# Side-chain replacements in a nanobody against a bacterial HicB family protein

The target, a HicB family protein, had this sequence: MKYAIVVAFSDEDEGYIATVPELPGCSAFGDTEEDAIKEVKIAASLWLSAATKAGRKAPEPIVEKQFKGRFPLRLPGDLRRKLELEAKRKGVSLNQLILQRIA

The starting binder, a nanobody (VHH) of 124 residues, had this sequence: EVQLLESGGGEVQPGGSLRLSCAASGFTFSRYSMSWYRQAPGKQREWVSIITPGGSTDYAESVKGRFTISRDNAKNTLYLQMSSLRAEDTAVYYCAREAIIIIDGERINLPSYWGQGTLVTVKP

The site on the target comprised strand residues (E14 and C26 to G30), a helical face (E39, I42, A43, L46 and W47) and loop residues (D13, P24, G25, D31 and R56). Numbering is sequential along each chain and follows no antibody scheme.

All structures and binding effects were computed, and none was measured. Each design was made from the best one so far, called the baseline, and compared with it. The first baseline was the starting nanobody, which could not be placed reliably on the target.

1. The first design replaced Y with L at position 113, in the binder's CDR3 loop. The predicted effect was negative. Neither version had a dependable placement on the target, so contacts could not explain the difference, and Y113 was kept.

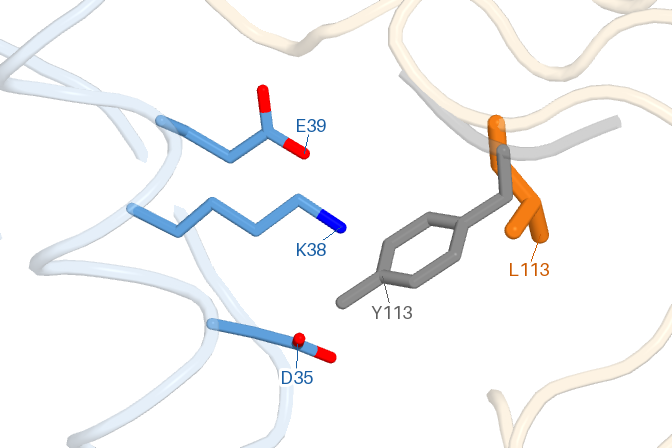
Y to L at position 113, with the old side chain in gray, the new one in orange and target residues D35, K38 and E39 in blue. Here and below, any dashes link polar atoms that lie close in one sampled model; the description keeps to bonds found in a majority of the models.

2. Replacing I with L at position 102, also in CDR3, was predicted to be about neutral. The two side chains are similar in size and hydrophobicity, but the binding mode remained too uncertain to interpret. The baseline was unchanged.

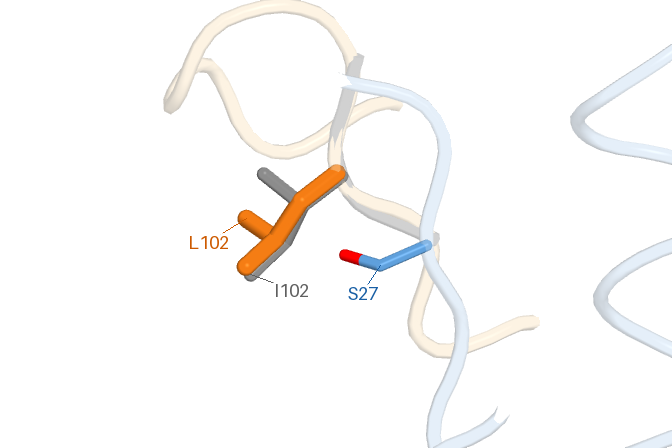
I to L at position 102, beside target S27.

3. In CDR1, Y to G at position 32 was predicted to be deleterious. Glycine removes the aromatic ring and makes the backbone more flexible. With no reliable complex to inspect, neither effect could be singled out, and the tyrosine stayed.

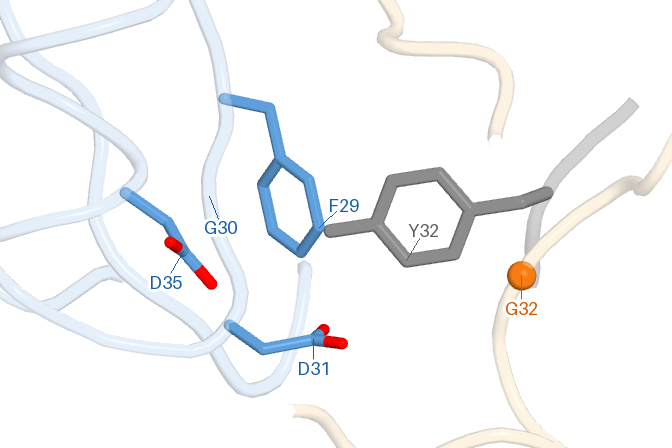
Y to G at position 32, with target F29, G30, D31 and D35.

4. With Y to M at position 32, predicted affinity decreased. The placement was still unresolved, but the result suggested that a long, flexible nonpolar side chain could not stand in for tyrosine. The starting sequence remained the baseline.

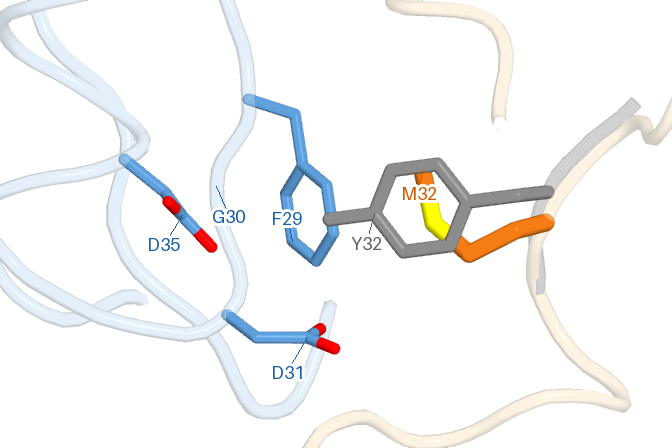
Y to M at position 32, with target F29, G30, D31 and D35.

5. The replacement of I with L at position 101 in CDR3 was predicted to weaken binding. It only moved the branch point of the side chain, so shape may have mattered here, although no trustworthy contacts were available to show how. I101 was retained.

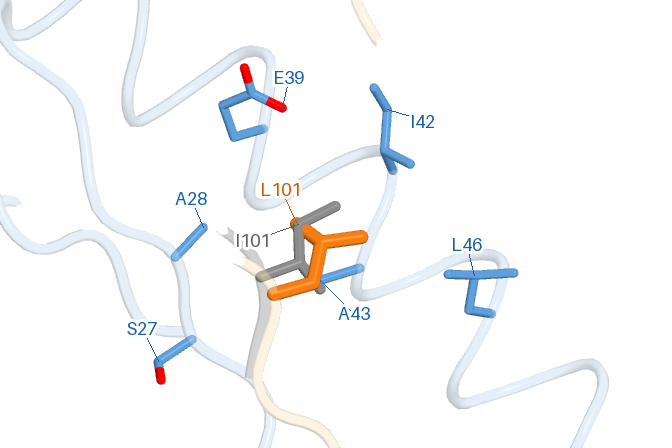
I to L at position 101, near target A28, I42, A43 and L46.

6. Changing S to R at position 112 in CDR3 was predicted to be beneficial. For the first time the nanobody took up a well-defined position, with R112 forming a salt bridge to target E39 and lying against both E39 and I42. Arginine probably suited this part of the helix because its charged tip can meet an acid while its stem covers a nonpolar neighbour. This design became the baseline.

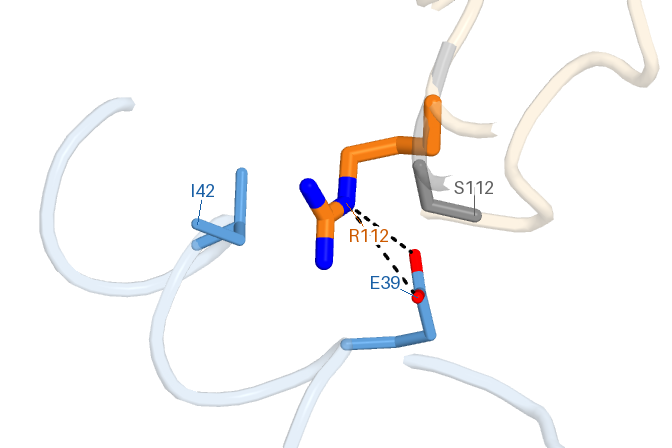
S to R at position 112, with target E39 and I42.

7. R to A at position 112 had a strongly negative predicted effect. A methyl group could not reproduce the salt bridge to target E39 and offered little surface to I42. The placement became uncertain again, as it had been with serine, and R112 was kept.

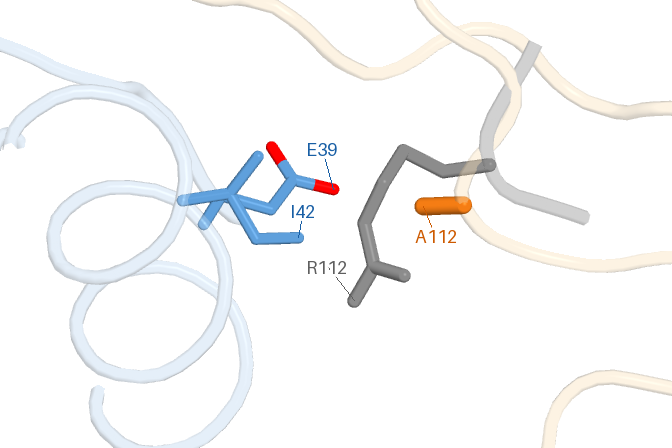
R to A at position 112, with target E39 and I42.

8. When L was changed to D at position 110 in CDR3, predicted affinity decreased sharply. L110 had only grazed target I42 and L46, yet the new design had no reliable binding mode. A carboxylate was probably costly beside these nonpolar residues, which cannot compensate it for lost water. The replacement was discarded.

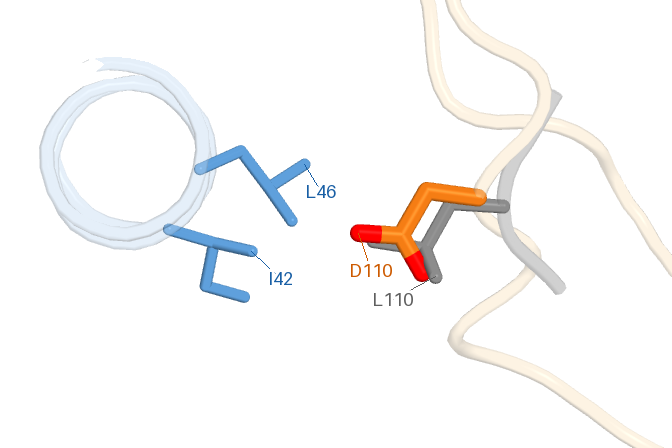
L to D at position 110, with target I42 and L46.

9. Replacing R with Y at position 112 was predicted to weaken binding greatly. Tyrosine is large but uncharged, so it could not keep the salt bridge to target E39, and the complex was no longer well defined. Bulk alone appeared insufficient, and the baseline stood.

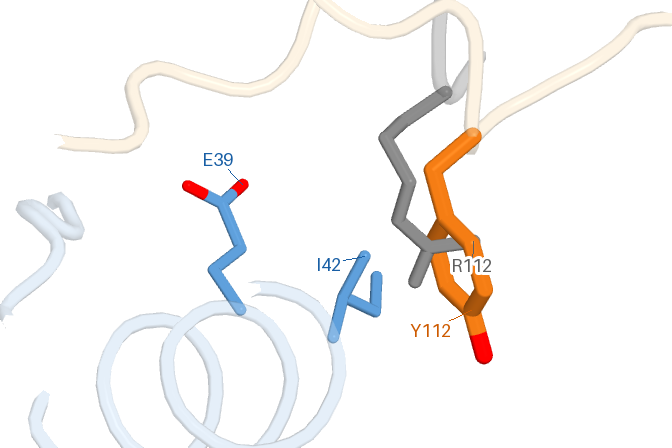
R to Y at position 112, with target E39 and I42.

10. This design combined R to K at position 31, I to V at position 100 and D to E at position 104. The predicted effect was positive. K31 kept the hydrogen bond to the backbone of target D13, but exchanged arginine's salt bridge and packing with D13 for packing against E14 and F29. V100, like isoleucine, rested on target F29 and shared a backbone hydrogen bond with it. E104 preserved a backbone bond to target G25 and added a salt bridge to R56, plausibly through its longer reach. Binder T28 also gained a hydrogen bond to target D31. No single replacement could be credited, and all three entered the baseline.

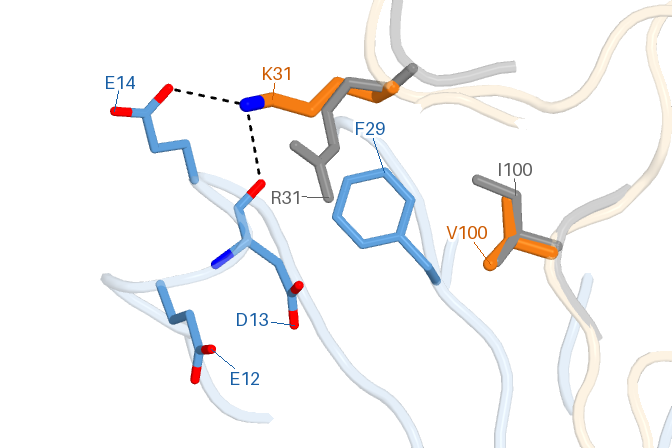
R to K at position 31 and I to V at position 100, with target E12, D13, E14 and F29.

11. E to L at position 98 in CDR3 was predicted to strengthen binding greatly. Neither residue made a persistent contact with the target, so direct interactions did not account for the gain. Leucine may have supported the loop's conformation, or removing a negative charge may have eased the approach to a site rich in acids. The design became the new baseline.

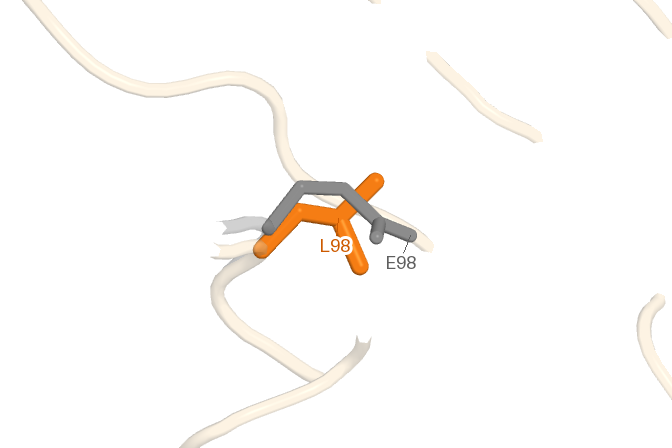
E to L at position 98, with no target residue near enough to be drawn.

12. Three replacements were made together: K to R at position 31, V to F at position 100 and I to T at position 102. Predicted affinity decreased steeply. R31 shifted its hydrogen bond from the backbone of target D13 to that of E14, and its salt bridge from E14 to D31. F100 and T102 kept their backbone bonds to target F29 and S27. Elsewhere, binder E104 gained packing against target W47 and binder G105 a backbone bond to G25, while binder Y32 lost its hydrogen bond to D31 and binder I103 its packing against A43. Both loops seemed to have settled less favorably, although the cause was not isolated. None of the three was carried forward.

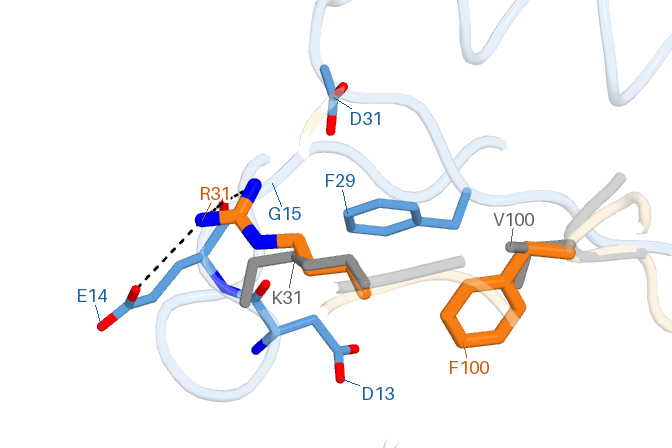
K to R at position 31 and V to F at position 100, with target D13, E14, F29 and D31.

13. The combination of F to R at position 27, I to L at position 101 and I to W at position 103 was predicted to be highly deleterious. In the baseline, binder F27 had brushed target D31, while I101 lay against target I42 and A43, and I103 against A43, L46 and W47. The new design could not be placed with confidence. Tryptophan may have been too bulky for the helical face, and L101 had already been unfavorable in design 5, but the contributions could not be separated. The baseline was retained.

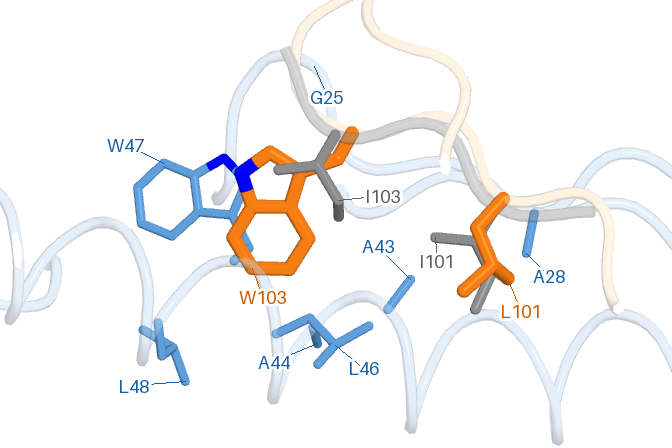
I to L at position 101 and I to W at position 103, laid onto the baseline's pose near target A43, L46 and W47.

14. Another design joined F to K at position 27, K to T at position 31 and R to H at position 112. Its predicted effect was strongly negative. Binder K27 made no lasting contact, and T31 still touched target F29 but lacked lysine's links to D13 and E14. H112 lay against target E39 and I42, with a hydrogen bond to E39 in place of the salt bridge. Binder R97 gained a salt bridge to target D31 and binder T28 gained packing against F29, but D31 lost its bond to the T28 backbone and its packing with Y32. Losing the salt bridges at positions 31 and 112 was a plausible, unproven cause. The design was set aside.

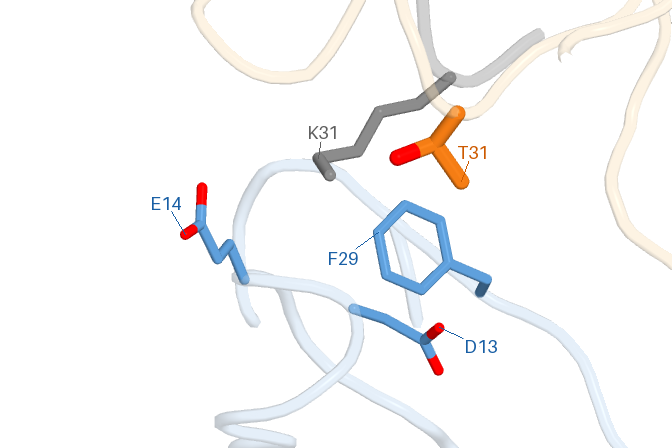
K to T at position 31, with target D13, E14 and F29.

15. L to T at position 110 was predicted to weaken binding. Threonine kept a glancing contact with target L46 but no longer reached I42. Binder K31 also lost its salt bridge to target E14 and gained a hydrogen bond to that residue's backbone. Together with design 8, this suggested a preference for a nonpolar side chain at position 110, and leucine stayed.

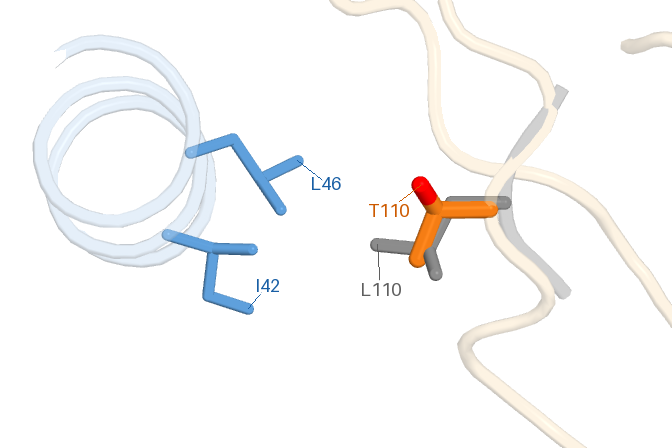
L to T at position 110, with target I42 and L46.

16. With R to K at position 112, predicted affinity decreased greatly. The positive charge was conserved, yet the binding mode became uncertain. Bridging to target E39 while covering I42 apparently depended on arginine's greater reach or its broad, flat guanidinium group. R112 was retained.

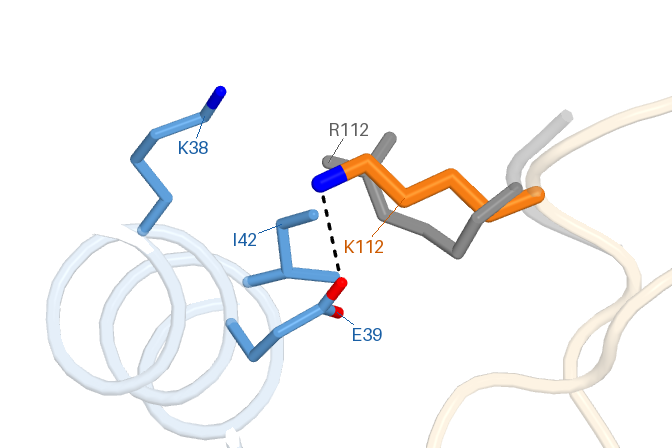
R to K at position 112, with target K38, E39 and I42.

17. Replacing Y with N at position 32 was predicted to be severely deleterious. Y32 had lain against target F29 and D31 and formed a hydrogen bond to D31, whereas the new design had no dependable placement. Asparagine can form hydrogen bonds, but probably lacked the reach and flat surface of the ring. It was not adopted.

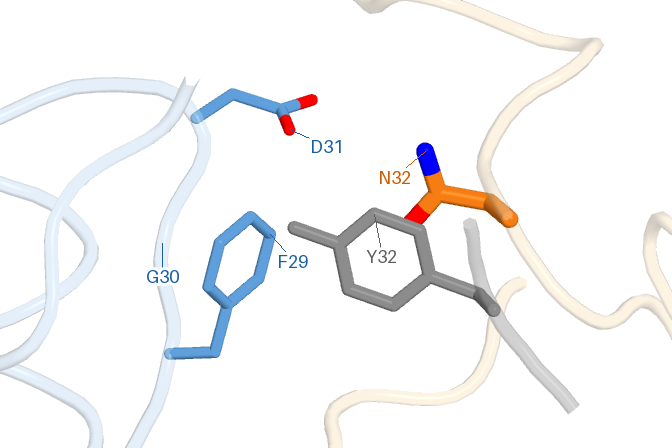
Y to N at position 32, with target F29, G30 and D31.

18. Y to K at position 32 had a large negative predicted effect. Lysine might in principle have paired with target D31, but no reliable complex emerged. As with glycine, methionine and asparagine, the likely shortfall was the lack of an aromatic ring with a polar tip. The baseline was unchanged.

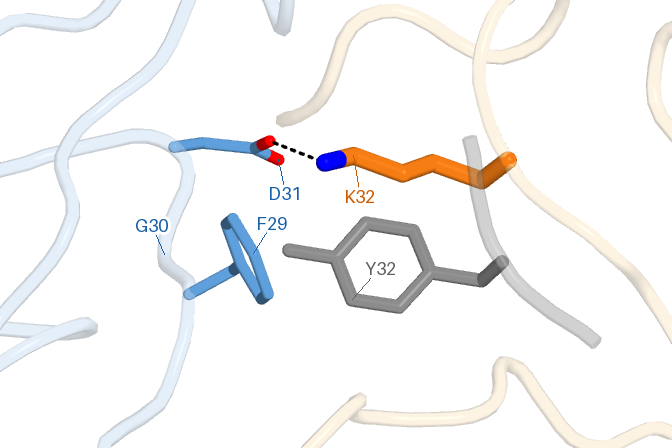
Y to K at position 32, with target F29, G30 and D31.

The best overall was design 11, which had a confidently modelled interface and was predicted to bind far better than the starting nanobody. It carried R to K at position 31, E to L at position 98, I to V at position 100, D to E at position 104 and S to R at position 112.

Its sequence was: EVQLLESGGGEVQPGGSLRLSCAASGFTFSKYSMSWYRQAPGKQREWVSIITPGGSTDYAESVKGRFTISRDNAKNTLYLQMSSLRAEDTAVYYCARLAVIIIEGERINLPRYWGQGTLVTVKP

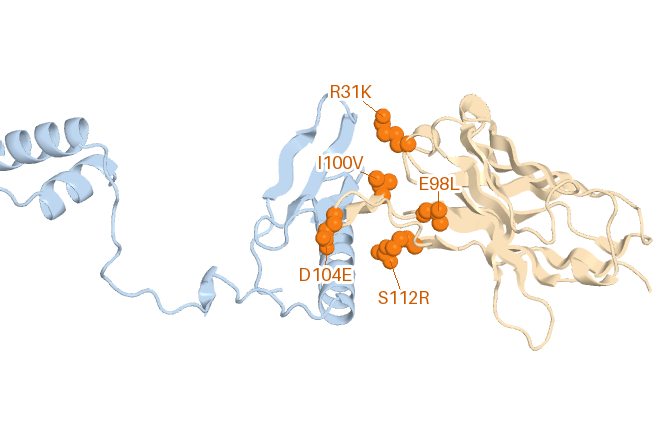
The whole final complex, with the target in pale blue, the binder in pale orange and the side chains that differ from the start as orange spheres.

Against this target, the predictions favored a CDR3 that ran alongside the target strand, with backbone hydrogen bonds from binder V100, I102 and E104 to target F29, S27 and G25, respectively. The intervening branched, nonpolar side chains, I101 and I103, covered the target helix from I42 to W47. Salt bridges flanked this core, from binder E104 to target R56 and from binder R112 to target E39. At position 112, arginine was preferred to every alternative tried.

In CDR1, the predictions favored tyrosine at position 32, against target F29 and D31. It was accompanied by a hydrogen-bonding T28 beside target D31 and a positive K31 beside D13 and E14, although neither was tested alone. Leucine was preferred at positions 98 and 110 despite little or no direct contact. The predictions argued against acids at those two positions, against replacing Y32 or R112 and, less certainly because the evidence came from combined replacements, against large aromatic side chains at positions 100 and 103.